# A nanobody against the helix and strand of a RelE/StbE toxin

A tyrosine stands out on one helix of the target, offering a broad ring to pack against and a hydroxyl for hydrogen bonding. Beside that helix runs a strand of leucine and isoleucine residues. The site belongs to a RelE/StbE family mRNA interferase toxin from Microcystis aeruginosa, and the binder is a 118-residue nanobody. All structures and all gains or losses in binding described here come from computation, and none has been checked by experiment.

Target sequence: MQFSLILSARVTEQLNSLPLKTRDRYCKAFYLITSLGPEYRSLRTHRYHERGGKLWGSSASMSLRFYWYFQEKKTIVVVRLDSH

Starting nanobody: EVQLVESGGGLVQAGGSLRLSCAASGSIIGPFIMRWYRQAPGKQRELVASIEIDGSIKYVDSVKGRFTISRDNAENTLYLQMNSLKPEDTAVYYCWDRILGVRIEDYWGQGTQVTVSS

Modelled complex:
């Protein structure tokens, strides 16, 4: 895999509370971002600016996004989900 | 952390059947890829069957039509139904899973021996 991935404690809790179908969509996107990289077109990765820092945003589907930042050694840290 | 435990191996006569299980324990968000490998004495470990991320199933040609891979998501358990067993199926069988817990990691079981007598 091209990148490592870490979930924050908050994101882990959110995923465990989601319907299985929604959780699967996030899991597939996490596999894609780690195996093919964040620039893979279907992820629609963009810069995302929030209070306290800059993140990247990527899509698991049209209505499912997740937000993350880089750590050293090609590590993606997912810190927020947005499921509408 | 995640642990994989195989069970269901043993000694069986040619033509017989065995069902292998691989139970995953620990904090699991979702399995990505689930596979069975086998290794006969003096040989390299080979892929036997796989459930890929998209749900597609693959088999090595030598077991196609005789083995069936399946999973139980509620119990985080992977299965291998082995029918019409042959002496050349004799090997240690390993489950291998790529699993998302806190991170994406690969896990191996310790293996279960399958011995097929003629």
């Amino acid at each position: 895999m091209q990148f490592s991935l870490i979930l924050s404690a908050r994101v882990t809790e959110q995923l465990n509370s989601l319907p299985l179908k929604t959780r699967d969509r996030y899991c597939k996107a996490f596999y894609l971002i780690t195996s093919l990289g964040p620039e893979y077109r279907s992820l629609r990765t963009h810069r995302y600016h929030e209070r306290g820092g800059k993140l990247w945003g990527s899509s698991a589907s049209m209505s499912l996004r997740f937000y993350w930042y880089f750590q050293e050694k090609k590590t993606i840290v997912v810190v927020r989900l947005d499921s509408h | 952390e995640v642990q994989l435990v195989e069970s269901g191996g043993g000694l069986v006569q040619a033509g017989g059947s065995l069902r292998l299980s691989c139970a995953a324990s620990g904090s699991i968000i979702g399995p990505f890829i689930m596979r069975w490998y086998r290794q006969a004495p003096g040989k390299q470990r080979e892929l036997v069957a796989s459930i890929e991320i998209d749900g597609s199933i693959k088999y090595v040609d030598s077991v196609k039509g005789r083995f069936t891979i399946s999973r139980d998501n509620a119990e985080n358990t992977l299965y291998l139904q082995m029918n019409s067993l042959k002496p050349e199926d004799t090997a240690v069988y390993y489950c291998w899973d790529r699993i998302l817990g806190v991170r994406i990691e690969d896990y191996w079981g310790q293996g279960t021996q399958v011995t097929v007598s003629s």

Residues are numbered sequentially along each chain, without an antibody numbering scheme. In the starting model, the nanobody's three binding loops share the site. In CDR1, I29 lies against target L15 and R23, F32 against target C27 and Y31, and I33 against the same tyrosine. From CDR2, I53 meets target K28 and Y31. CDR3 follows the target strand from L5 to L7 and also reaches target M1, F30 and T34. Each trial mutates the current lead, the best design up to that point.

## The strand edge and the approach to the helix

In the first trial, grafting V102Q onto the starting design improves its predicted grip on the target. The CDR3 valine already pairs its backbone with that of target L7. Glutamine keeps this pairing and adds a hydrogen bond from its side chain to the L7 backbone. An amide suits a strand edge, where backbone groups are open to polar partners, and this may account for the gain. The V102Q design becomes the current lead.

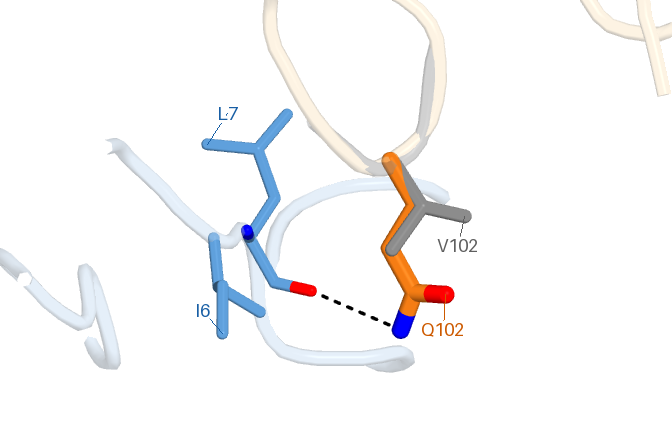
V102Q beside target I6 and L7, with the old side chain in gray, the new one in orange and target residues in blue. In every panel, a dashed line is a polar contact in that particular model; the text follows the consensus of the predictions, so the two can differ.

Per the model, I33Y and I53D together severely impair recognition of the target. Both isoleucines, in CDR1 and CDR2, rest on target Y31 in the current lead, whereas the double mutant cannot be placed on the target with confidence. A bulky ring may crowd the tyrosine, and a carboxylate is a poor cover for an aromatic face, but the trial cannot separate these effects. Neither mutation is kept.

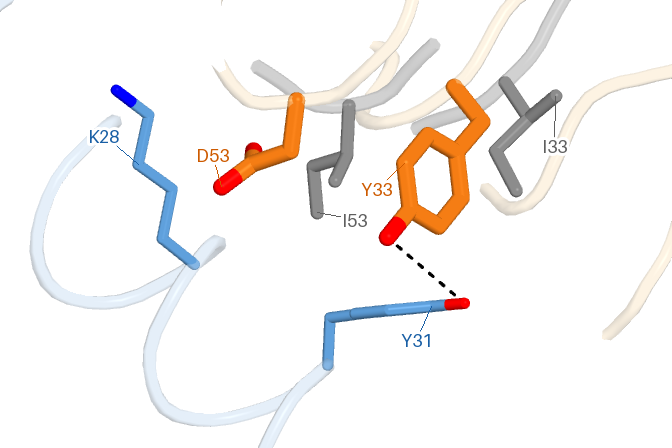
I53D and I33Y with target K28 and Y31.

Carrying S56N, the binder is predicted to bind much like the current lead. This CDR2 position makes no lasting contact as serine or asparagine, so an exchange of small polar groups has little to act on. Binder F32 picks up a contact with target F30, to no evident advantage, and serine stays.

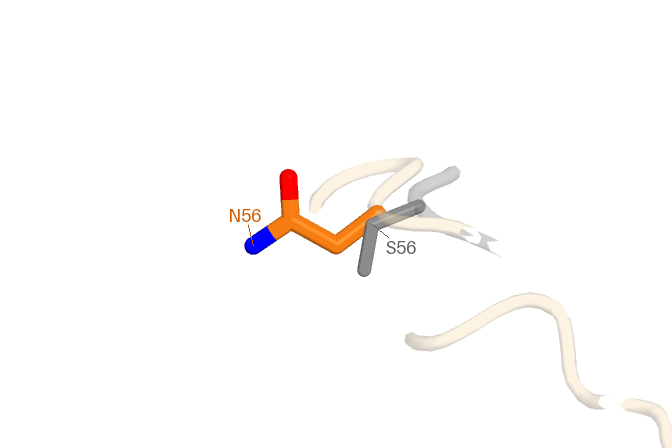
S56N, with no target residue near enough to be drawn.

Grafting P31Y and E105R onto the current lead tightens its modelled grip. Neither binder position, 31 in CDR1 or 105 in CDR3, touches the target consistently before or after. Elsewhere, binder F32 gains contact with target F30, and binder I104 with target L5. Replacing a proline and reversing a charge could alter how the loops settle, but the contacts do not establish a cause, and neither mutation can be credited alone. Both are carried forward.

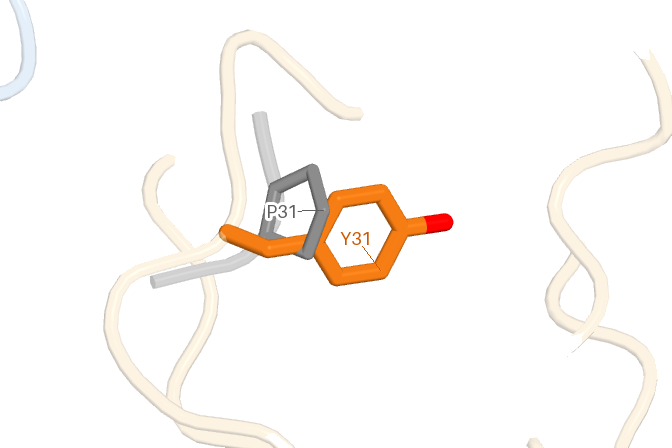
P31Y in the binder, with no target residue within drawing range.

## The nonpolar surface between helix and strand

Per the model, the combination of F32M and L100G greatly weakens recognition. In the current lead, binder F32 lies on target F30 and Y31, while binder L100 bridges target L7 and F30. With the mutations, no reliable bound arrangement emerges. Methionine trades a flat ring for a flexible chain, and glycine removes the leucine side chain altogether, so the pair plausibly strips the cover from F30 on both sides. Both are discarded.

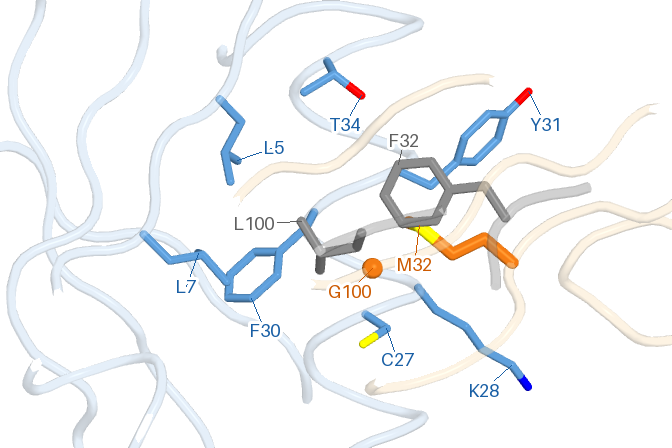
F32M and L100G amid target L5, L7, C27, F30, Y31 and T34.

Carrying L100D and G101R, the binder is expected to bind far worse than the current lead. The leucine's packing on target L7 and F30 and the glycine's faint contact with L7 give way to a complex with no dependable geometry. Burying aspartate against hydrocarbon is costly, and arginine may not fit where glycine sits. Loss of L100 is common to this trial and the previous one, which implicates it without isolating it. The current lead is unchanged.

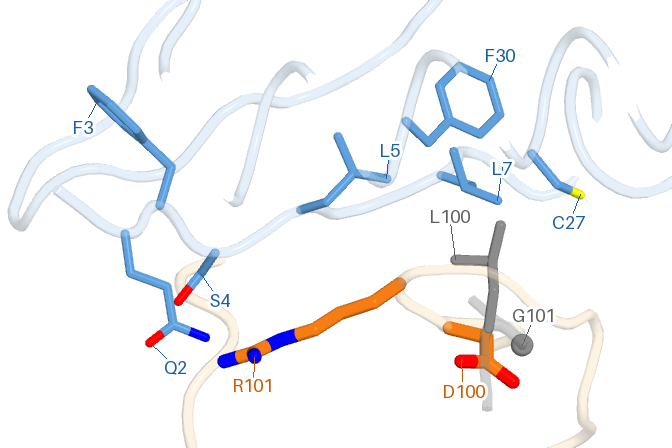
L100D and G101R near target L5, L7, C27 and F30.

Grafting I104L onto the current lead leaves its computed grip about the same. Leucine covers target M1, L5 and T34, as the CDR3 isoleucine does, and its backbone now hydrogen bonds to that of L5. Binder R98 also comes against target M1. These additions bring no clear benefit, and the patch appears to accept either isomer. I104 is retained.

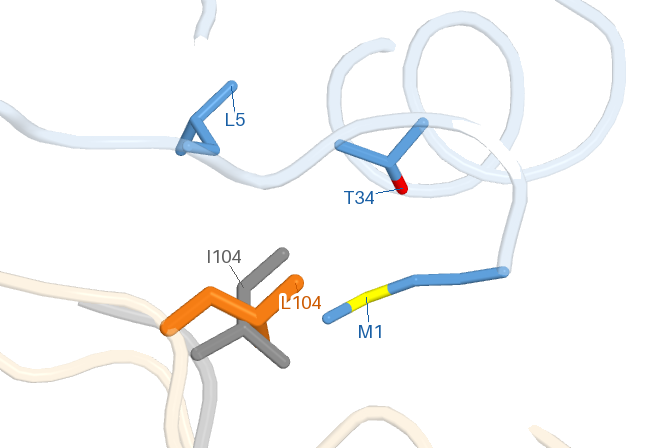
I104L against target M1, L5 and T34.

## Around target Y31 and I6

Per the model, E52T strongly enhances recognition of the target. The CDR2 glutamate has no stable contact, and the threonine only grazes target Y31, while neighbouring binder I53 gains packing on target C27. So light a touch hardly explains so large an effect. One interpretation is that removing a charged, strongly hydrated group from the edge of a nonpolar contact lets CDR2 sit more comfortably on the helix. The E52T design becomes the current lead.

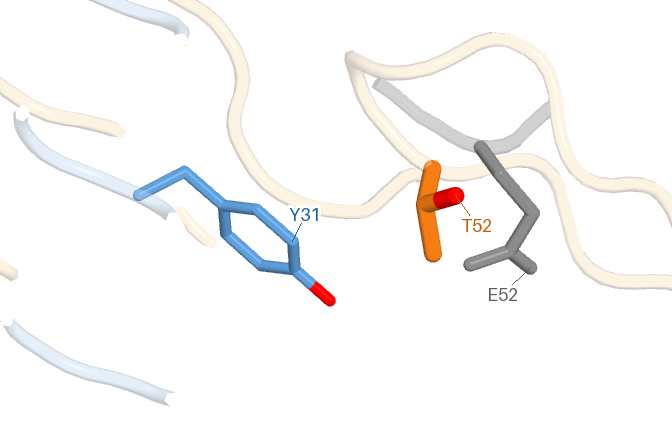
E52T next to target Y31.

Carrying R103V, the binder has about the same predicted affinity as the current lead. Arginine and valine both pack on target I6 from this CDR3 position. The arginine presumably contributes through the hydrocarbon part of its side chain, which valine can imitate without a charge. R103 remains.

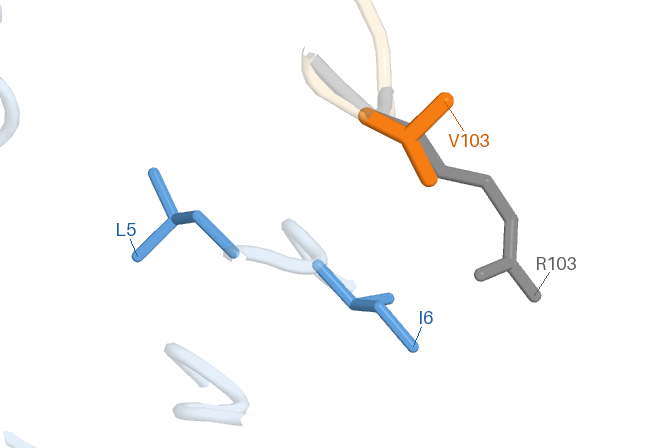
R103V alongside target L5 and I6.

Grafting F32V onto the current lead sharply loosens its modelled grip. Phenylalanine spans target F30 and Y31, but valine reaches only Y31. Binder L100 also changes partners, losing target L5 and gaining C27. Since this mutation comes alone, it shows that nonpolar character is not enough at position 32. The size and flat shape of the ring probably fill the space along the helix and support the packing of CDR3 nearby. F32 stays.

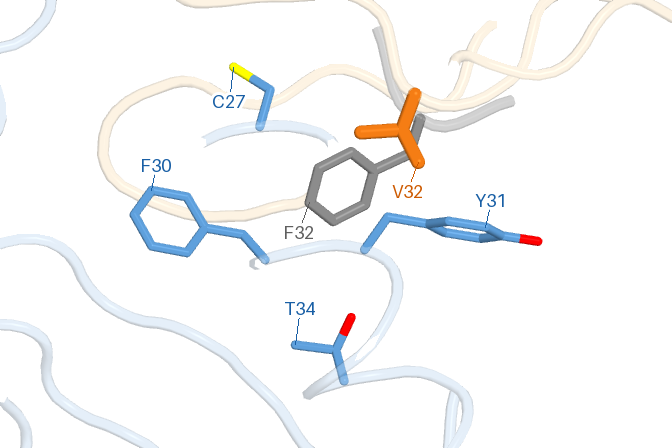
F32V facing target C27, F30, Y31 and T34.

## The flanks, from target L15 to M1

Per the model, I29S combined with F32Y impairs recognition by a wide margin. Binder I29 nestles among target L7, T12, L15 and R23, whereas serine keeps only a backbone hydrogen bond to R23. The new tyrosine at 32 lies on target K28 and Y31 and misses F30.

The whole binder shifts. Its I53 leaves target C27, K28 and Y31 for D24, its R35 hydrogen bonds to target Y31, and its R98 meets target M1. The new contacts apparently cannot repay the lost packing, although the blame cannot be divided between the mutations. Neither is adopted.

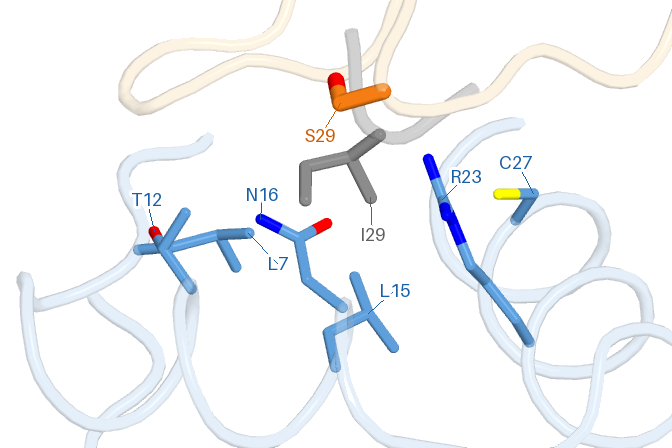
I29S among target L7, T12, L15, N16, R23 and C27.

Carrying I29F, the binder is predicted to bind worse than the current lead. Phenylalanine still contacts target L7, T12 and L15, but exchanges R23 for N16, and binder Q102 gains a contact with target T12. The ring remains nonpolar, so the likely problem is shape: a compact, branched side chain seems to fit this recess better. I29 is kept.

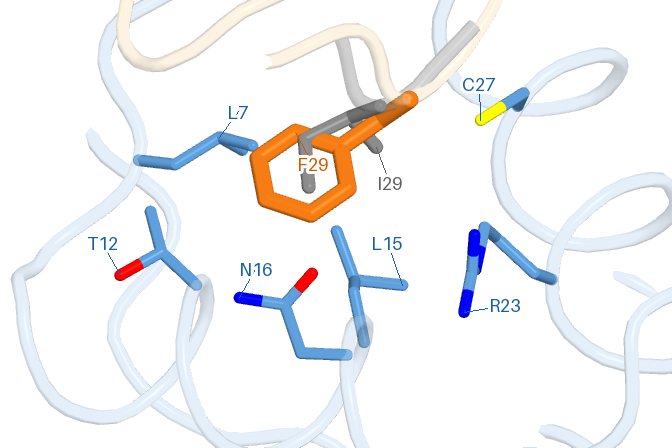
I29F among target L7, T12, L15, N16, R23 and C27.

Grafting I104Y onto the current lead loosens its predicted grip. Tyrosine keeps target L5 and T34, adds packing on S4, and hydrogen bonds to Q2 and the backbone of F3. However, it gives up target M1, and binder L100 loses target F30. Given that leucine is tolerated here, the larger ring probably disturbs the seating of CDR3 by more than its hydrogen bonds are worth. The mutation is dropped.

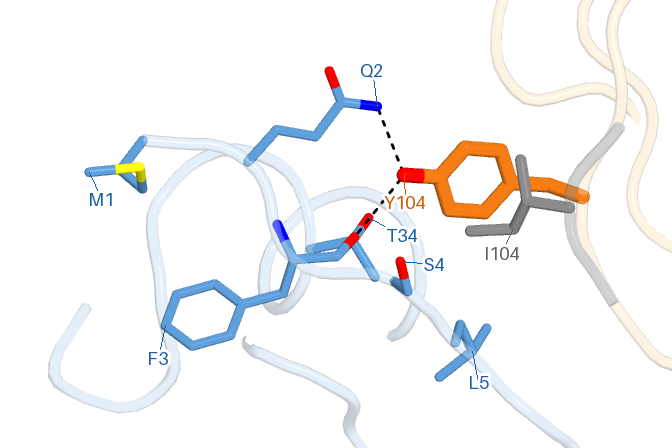
I104Y with target M1, Q2, F3, S4, L5 and T34.

## The margins of target Y31 and L7

Per the model, T52M together with Q102V leaves recognition essentially intact. Methionine packs on target Y31, which threonine only brushes. Valine preserves the backbone pairing with target L7 but lacks glutamine's side-chain hydrogen bond. A gain at 52 might offset a loss at 102, or both effects might be small in this setting. The current lead keeps T52 and Q102.

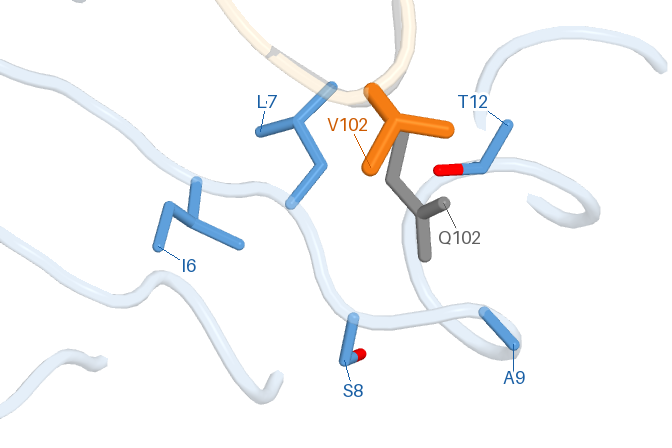
Q102V beside target I6, L7, S8, A9 and T12.

Carrying I33K, the binder is expected to bind about as well as the current lead. The isoleucine's packing on target Y31 dwindles to a glancing contact with lysine, whose flexible chain may keep its charge in water. Close packing from position 33 therefore seems dispensable, though this does not settle whether tyrosine fits there in the earlier I33Y and I53D pair. I33 stays.

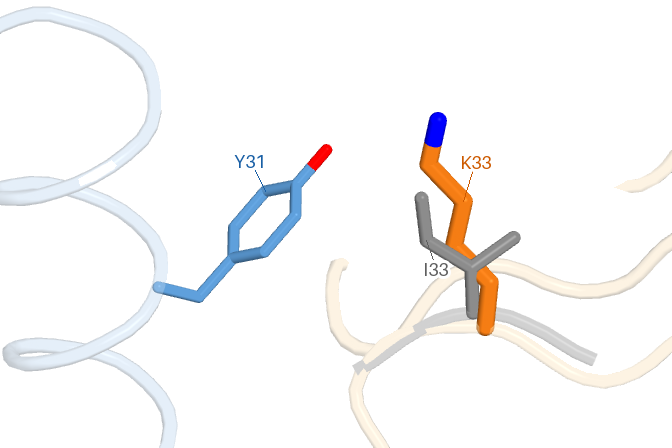
I33K next to target Y31.

Grafting G101S onto the current lead makes no real difference to its computed grip. Glycine and serine both just skim target L7, which suggests that this CDR3 position has room for a small side chain but gains nothing from it. G101 is retained.

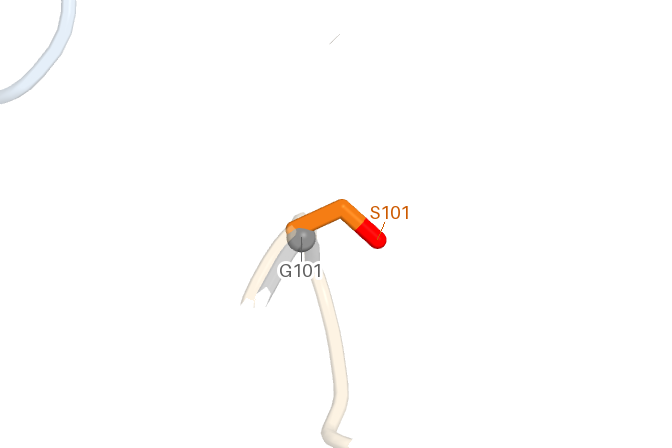
G101S, with no target residue close enough to appear.

## The assembled interface

The best design overall is the one reached with E52T, which also carries V102Q, P31Y and E105R. It is predicted to bind far better than the starting nanobody, and its interface is modelled with confidence.

Final nanobody: EVQLVESGGGLVQAGGSLRLSCAASGSIIGYFIMRWYRQAPGKQRELVASITIDGSIKYVDSVKGRFTISRDNAENTLYLQMNSLKPEDTAVYYCWDRILGQRIRDYWGQGTQVTVSS

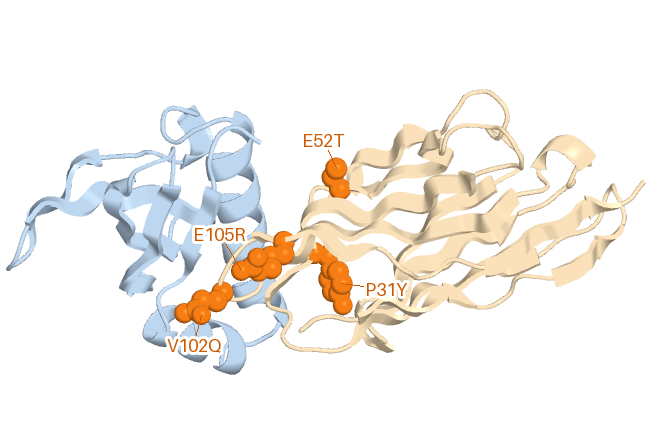
The whole final complex, with the target in pale blue, the binder in pale orange and side chains that differ from the start as orange spheres.

The predictions favor a binder that covers the target's nonpolar helix face while pairing with its strand. Phenylalanine at binder position 32, across target F30 and Y31, and isoleucine at 29, in the recess by target L15, have the most direct support. L100, on target L5, L7 and F30, and I53, on target C27, K28 and Y31, also appear important, although they are changed only in double mutants. Position 104 suits isoleucine or leucine. Position 102 supplies the backbone pairing with target L7, where glutamine can add a side-chain bond.

At the margins, the predictions favor uncharged threonine over glutamate at binder position 52, and Y31 with R105 as a pair. Positions 33, 56, 101 and 103 tolerate the single substitutions tried. The changes to avoid are shrinking F32, putting aromatic rings at 29 or 104, and probably placing charge at 53 or 100. On this target, added hydrogen bonds are not predicted to make up for disturbed nonpolar packing.